The surface covered by this nanobody runs from a helical stretch of the target, through a short loop, and onto a β-strand, mixing charged side chains with small residues that leave the backbone accessible. The target is a stress-response A/B barrel domain-containing protein from leotiomyceta, possibly just one domain of it. Binding effects here are predictions from computer-generated interfaces, so neither structures nor outcomes are measured.

Target sequence: MAPIERITMFKIPNEADRDRVLEQYKVLAKTATKDGKPYITTMAFGPTIPDPRNKGFNLAVKMTFASLDDMKYYDTECDAHKALKAVVGPVKEDIVSAYFESLV

Starting nanobody: QVQLVESGGGLVQPGGSLRLSCVASGFIPDVLQNNWFRQAPGKEREFVAGVIVENDFTYYADSVKGRFTVSRDDAKNTVYLQMNSLKPEDTGVYYCKRVRGGGRPPLWGQGTQVTVSS

The predicted pose of the binder on its target:
Amino acid sequence: MAPIERITMFKIPNEADRDRVLEQYKVLAKTATKDGKPYITTMAFGPTIPDPRNKGFNLAVKMTFASLDDMKYYDTECDAHKALKAVVGPVKEDIVSAYFESLV
Amino acid sequence: QVQLVESGGGLVQPGGSLRLSCVASGFIPDVLQNNWFRQAPGKEREFVAGVIVENDFTYYADSVKGRFTVSRDDAKNTVYLQMNSLKPEDTGVYYCKRVRGGGRPPLWGQGTQVTVSS
């Protein structure tokens, strides 16, 4: 199974709301488990550095999963991700999400 | 131009029920999620309930969990909010919001009044 890289960006215009979502990502980093074990191989997230090319997307997240199955678990079963969705849902105004196998 | 129209509000006694509808006048591309907000007089608009279109994941404000249910009927371009066990603090104007992708601003309805009073 090849590792899966995942990039997500959110548009959250209210910066206080964005910061609350970032705090929930810190919680997710500590609590996301599959069968009681951490399964997200790497994670990086933060506010985007201002640039007009961000097009208003002001929060970025990068994750690595060992397999597509682990990423699908993240999307549908992971309680830490469900808790994040409940925090981000009220405040996001757009999302871009892509996942891929790295060629290097 | 596509519009969202809420309906189903009204006056109801405490403990009663209402079902709100949010109907879209036409096709809306790239809807990511449907949210309900409410605004009481003198207060800021607050989140009530929502659903993510991709997987029908629903999420609720703590104050309404167990009492309100959000649902969708895509064939009718409609999103519903079933409100049970209503309390006076649920009084306010209820707005639906559809969050869109592709750089589009969200769409808002004009609101429907809900009044819970004995």
């Amino acid at each position: 199974m090849a590792p899966i890289e995942r990039i997500t960006m959110f548009k959250i215009p209210n910066e206080a709301d964005r910061d609350r979502v970032l705090e929930q990502y810190k919680v997710l980093a500590k609590t996301a488990t599959k069968d009681g074990k951490p399964y997200i191989t790497t994670m990086a997230f933060g506010p985007t550095i201002p640039d007009p090319r961000n097009k208003g997307f002001n929060l970025a997240v990068k994750m690595t999963f060992a397999s597509l199955d682990d990423m699908k678990y993240y999307d549908t079963e992971c309680d830490a991700h469900k808790a994040l969705k409940a925090v981000v849902g009220p405040v996001k105004e757009d999302i871009v999400s892509a996942y891929f196998e790295s060629l290097v | 131009q596509v519009q969202l129209v809420e309906s189903g509000g009204g006056l109801v006694q405490p403990g009663g029920s209402l079902r709100l509808s949010c109907v879209a006048s036409g096709f809306i591309p790239d809807v990511l999620q449907n949210n309900w907000f409410r605004q009481a007089p003198g207060k800021e608009r607050e989140f009530v309930a929502g659903v993510i279109v991709e997987n029908d994941f629903t999420y609720y404000a703590d104050s309404v969990k167990g009492r309100f249910t959000v649902s969708r009927d895509d064939a009718k371009n409609t999103v519903y909010l079933q409100m049970n066990s209503l309390k006076p603090e649920d009084t306010g104007v209820y707005y639906c919001k559809r969050v869109r992708g592709g750089g589009r601003p969200p769409l808002w309805g004009q609101g429907t009044q809900v009044t819970v009073s004995s």

Numbering is sequential along each chain and follows no antibody scheme. On the helical side, binder I52 and F57 lie against target K85, with F57 also reaching K82, while binder Y59 covers target A86, G89 and P90. Binder F47 meets P90 too. Binder Q33 and N35 hydrogen-bond to the backbone of target G89, and Q33 also bonds to target K92. Along the strand, binder K97 forms a salt bridge with target E93, flanked by binder V99 and P106. The backbone of binder G103 bonds to target D94, and binder L32 rests on target D94 and I95.

Each variant is built on the reference, the best design so far, and compared with it. All replacements are in the binder.

N35L+R100G leaves the predicted hold on the target far looser than that of the reference. In CDR1, N35 hydrogen-bonds to the backbone of target G89, which leucine's side chain cannot do. R100 in CDR3 only grazes target E93 and D94, though glycine removes a positive charge near them. The variant has no reliable placement, and either replacement could be responsible.

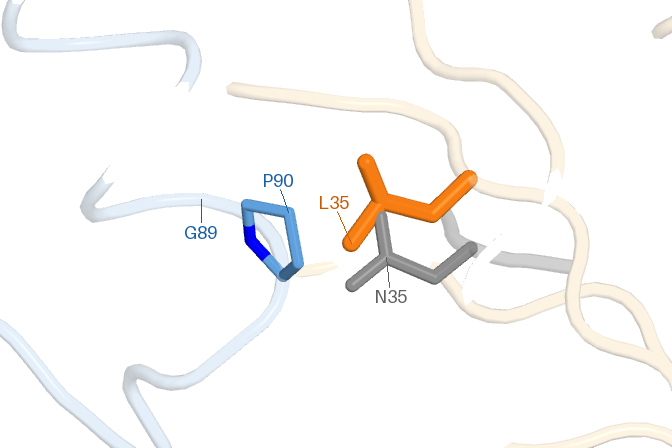
N35L beside target G89 and P90, with the old side chain in gray, the new one in orange and target residues in blue. These views use one predicted model apiece and draw its polar contacts as dashes; the text follows the consensus of the predictions, so the two can differ.

Relative to the reference, G101H+P106Y is predicted to bind much worse. G101 skims target D94, and P106 sits against target E93. No dependable complex emerges; two bulky rings may disturb a CDR3 shape that relies on glycine's flexibility and proline's constraint.

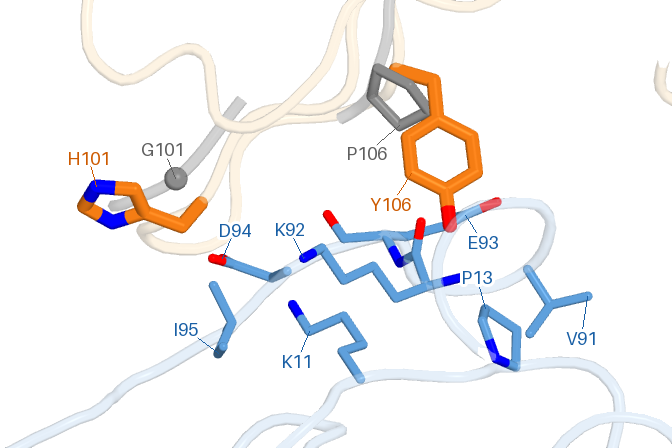
P106Y and G101H laid onto the reference pose, near target K92, E93, D94 and I95.

Flagging I52W+F57L: probably far looser than the reference, by prediction. Both CDR2 residues lie along target K85, and F57 also meets K82. Lysine's long hydrocarbon stem is a good partner for nonpolar side chains. Enlarging one while taking the ring from the other may spoil the fit, but the resulting pose is too uncertain to tell.

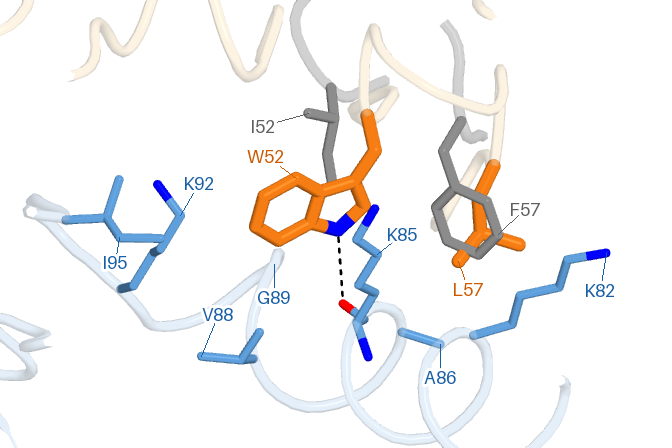
I52W and F57L with target K82, K85, A86 and neighboring residues.

F57D+R104N loosens the modelled grip greatly. Aspartate could in principle pair with target K82 or K85, but it gives up the broad face that F57 lays against them. R104 in CDR3 has no consistent contact to lose. That makes F57D the likelier cause, although no trustworthy pose is available to check.

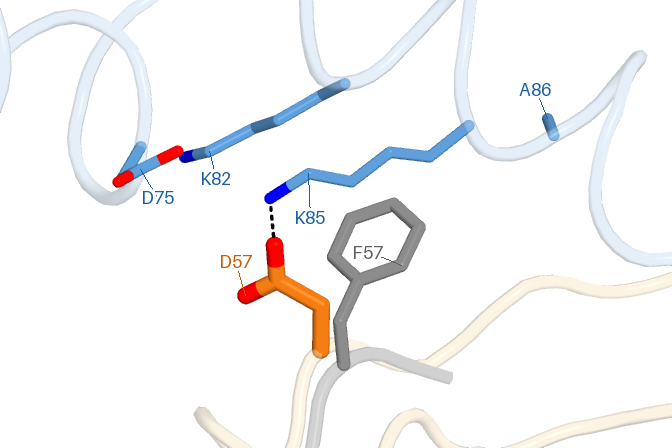
F57D among target D75, K82, K85 and A86.

Against the reference, G101L+P106I is expected to bind much worse, and its position on the target is unresolved. The glycine near target D94 and the proline on target E93 give way this time to aliphatic side chains. With two different chemistries faring alike, the loop may need its original backbone preferences at one or both positions.

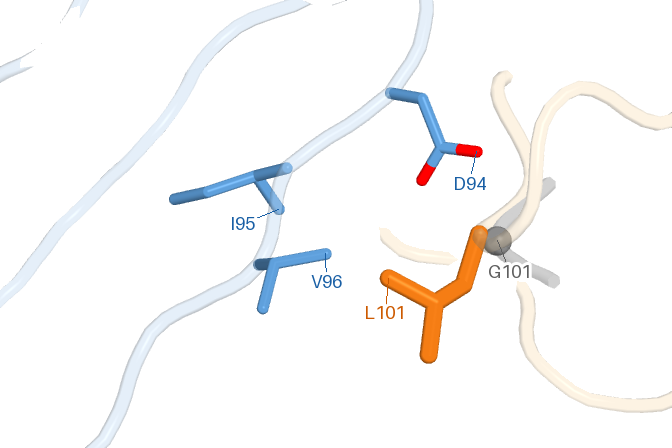
G101L laid onto the reference pose, beside target D94, I95 and V96.

Noting D56N+V99I: predicted tighter than the reference. Position 56 in CDR2 makes no lasting contact as either aspartate or asparagine. At 99 in CDR3, isoleucine lies against target E93 as valine does, and its extra carbon may cover the glutamate's stem more fully. The contacts are essentially unchanged and do not show which replacement helps. Both are carried forward in the new reference.

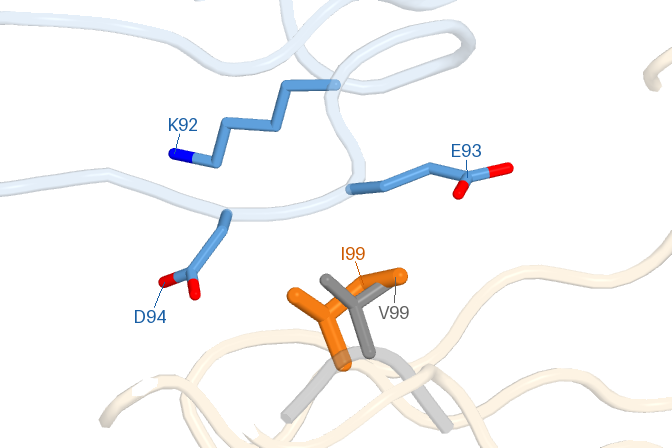
V99I next to target K92, E93 and D94.

Q33E+N34M leaves the computed hold far looser. Q33 hydrogen-bonds to target K92 and the backbone of G89. E33 still lies against K92 and forms a salt bridge with it, but loses the backbone bond, plausibly because a carboxylate has no hydrogen to donate to a carbonyl. Position 34 stays out of steady contact.

Elsewhere, binder N55 gains a bond to the backbone of target D75, while N35 loses its bond to G89, Y59 leaves A86, and the bridge from K97 to E93 breaks. One new charge pair does not appear to repay this wider disruption.

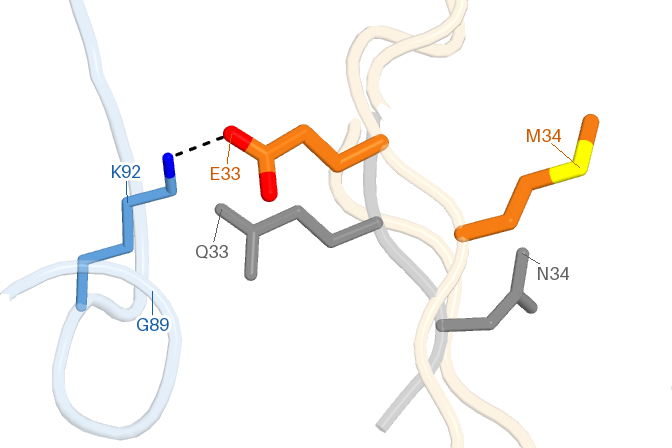
Q33E and N34M with target G89 and K92.

Compared with the reference, F57Y+R104Y probably binds much worse, the model finding no convincing pose. F57 in the reference touches target K82, K85 and A86, whereas R104 only brushes E93 and D94. Tyrosine keeps the ring at 57, so either its hydroxyl is unwelcome or replacing the arginine costs more than its faint contacts suggest.

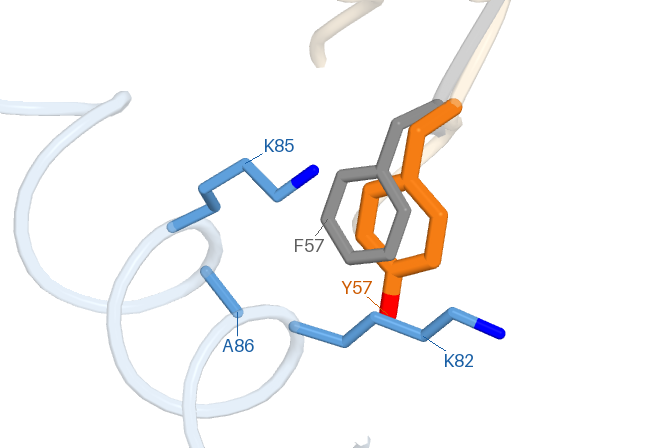
F57Y laid onto the reference pose, against target K82, K85 and A86.

Marking Y59L+R104Q: expected to be far looser than the reference. Y59 in CDR2 spans target A86, G89 and P90, a shallow patch suited to a flat ring. Leucine is shorter and branched, and glutamine at 104 removes a positive charge near the acidic strand. No clear docking position remains to separate these effects.

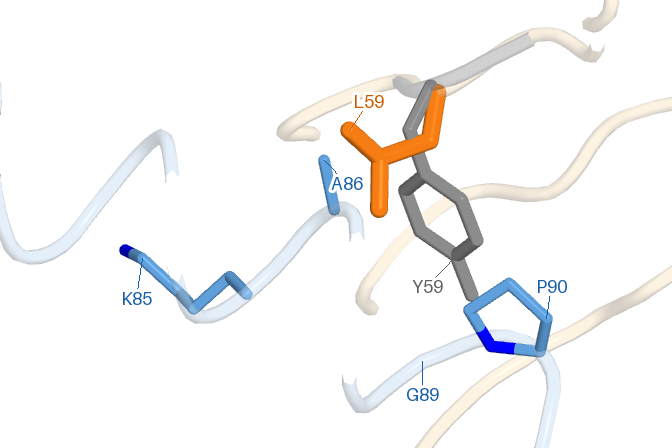
Y59L laid onto the reference pose, facing target K85, A86, G89 and P90.

Q33E+I99V weakens the predicted hold sharply and yields no credible complex. Position 33 again loses the amide that bonds to target G89 and K92. Position 99, against target E93, returns to a valine that the starting design accommodates. Suspicion therefore falls mainly on Q33E, though it is never tested alone.

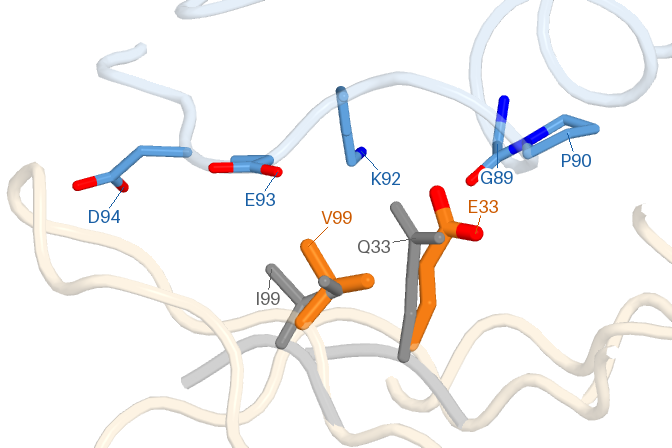
Q33E and I99V laid onto the reference pose, with target G89, P90, K92, E93 and D94.

Relative to the reference, Y59L+G101R is predicted to bind much worse. Arginine at 101 might seem a match for nearby target D94, but it displaces a flexible glycine, and the ring over target A86, G89 and P90 is gone again. The pose is too doubtful to show whether any salt bridge forms.

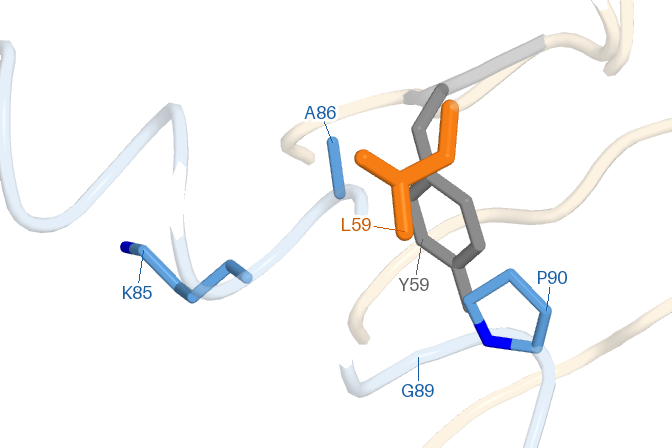
Y59L laid onto the reference pose, near target K85, A86, G89 and P90.

Flagging Y59S+R104H: computed to be far looser than the reference, with no settled pose. Serine keeps a hydroxyl but is too small to cover target A86, G89 and P90. Histidine, mostly uncharged, replaces the arginine at the edge of target E93 and D94. The results at 59 fit a need for the ring, although a second replacement always accompanies its loss.

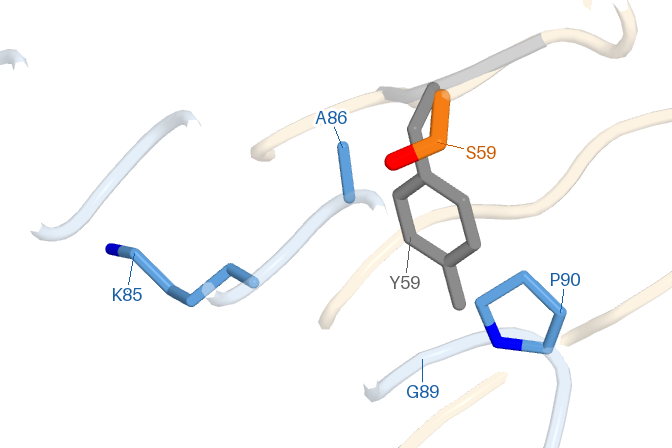
Y59S laid onto the reference pose, opposite target K85, A86, G89 and P90.

P29S+N55D leaves the predicted hold tighter. Position 29 in CDR1 has no steady contact before or after. N55 in CDR2 only grazes target D75 and K85, whereas D55 forms a salt bridge with K85, adding charge pairing while F57 stays in place. Binder E54 now sits close to target D75, a potentially repulsive pairing. The bridge is the most evident explanation, though serine may alter CDR1 too. This variant becomes the reference.

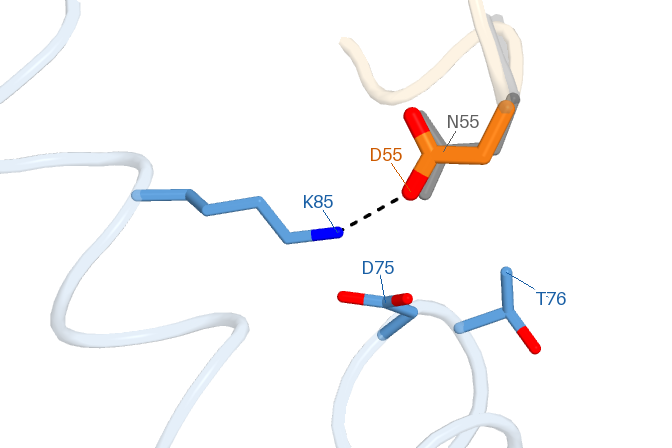
N55D with target D75, T76 and K85.

Set against the reference, Q33P+G101Y is expected to bind much worse. Proline at 33 loses the bonds to target G89 and K92 and makes no sustained contact. Y101 reaches target I95, binder I99 picks up K92, and binder E54 moves away from D75, but the salt bridge between binder K97 and target E93 disappears. The added nonpolar contact seems a poor exchange for the polar links at the center.

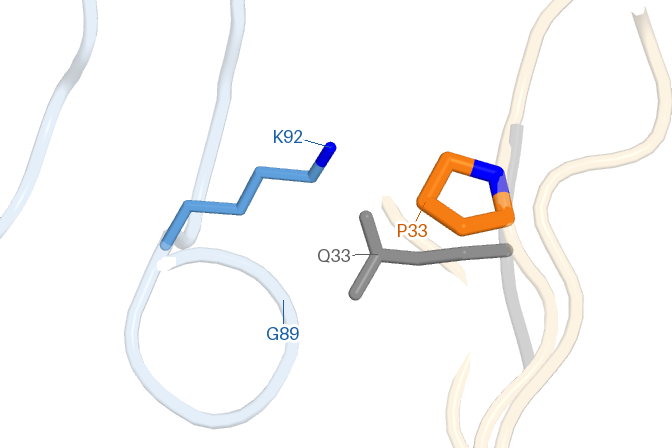
Q33P beside target G89 and K92.

Noting F57E+G101R: probably far looser than the reference, with the model unable to place it securely. On paper the charges are complementary, with glutamate near target K82 and K85 and arginine near target D94. Yet they cost the ring lying on those lysines and the glycine in CDR3, and either loss may outweigh the attraction.

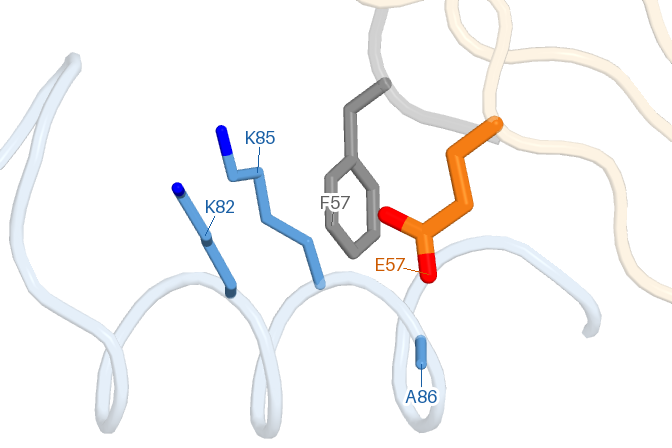
F57E facing target K82, K85 and A86.

N34F+I99L tightens the modelled hold relative to the reference. L99 lies against both target K92 and E93, where I99 meets E93 alone, so leucine's more distant branch may suit these side-chain stems. F34 makes no steady target contact, and any contribution is presumably through the nanobody's own structure. Binder E54 and D55 now rest on target T76, and the backbone of G102 bonds to target D94, while Q33 keeps its hydrogen bonds but no longer nestles against K92. The credit cannot be divided, and both replacements are kept.

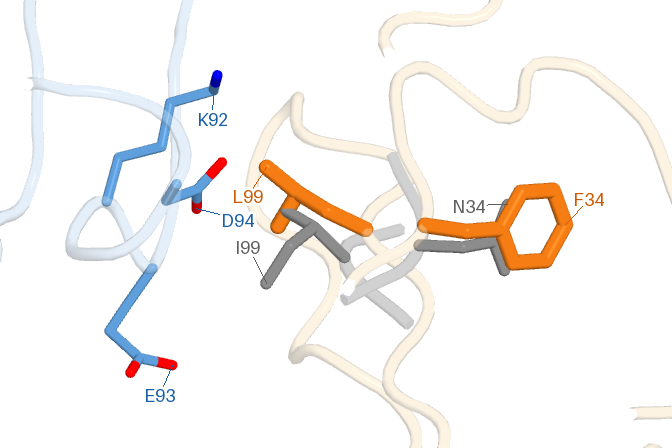
I99L and N34F with target K92, E93 and D94.

This last variant is the best overall. It carries P29S+N34F+N55D+D56N+I99L across its lineage, with position 99 going from valine through isoleucine to leucine. It is predicted to bind far better than the start, with a confidently modelled interface.

Final nanobody: QVQLVESGGGLVQPGGSLRLSCVASGFISDVLQFNWFRQAPGKEREFVAGVIVEDNFTYYADSVKGRFTVSRDDAKNTVYLQMNSLKPEDTGVYYCKRLRGGGRPPLWGQGTQVTVSS

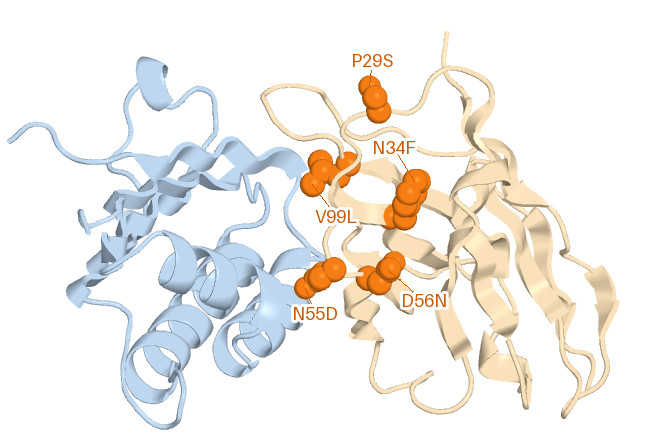
The whole final complex, with the target pale blue, the binder pale orange and side chains that differ from the start as orange spheres.

For this target, the predictions favor amides at binder positions 33 and 35 to bond with the backbone of target G89. They favor F57 against target K82, K85 and A86, Y59 over A86, G89 and P90, and F47 beside P90. Charge pairing suits binder D55 with target K85 and binder K97 with target E93. Along the strand, the preferred design places leucine at 99 against target K92 and E93, keeps P106 on E93, and uses the backbone of G102 and G103 to bond with D94, with G102 also bonding to the backbone of I95.

The predictions disfavor variants that replace Q33 or N35, alter the rings at 57 or 59, or change G101, R104 or P106, and especially caution against trading an existing ring or backbone bond for a hoped-for salt bridge. Because every replacement comes paired with another, these preferences are inferences about individual positions.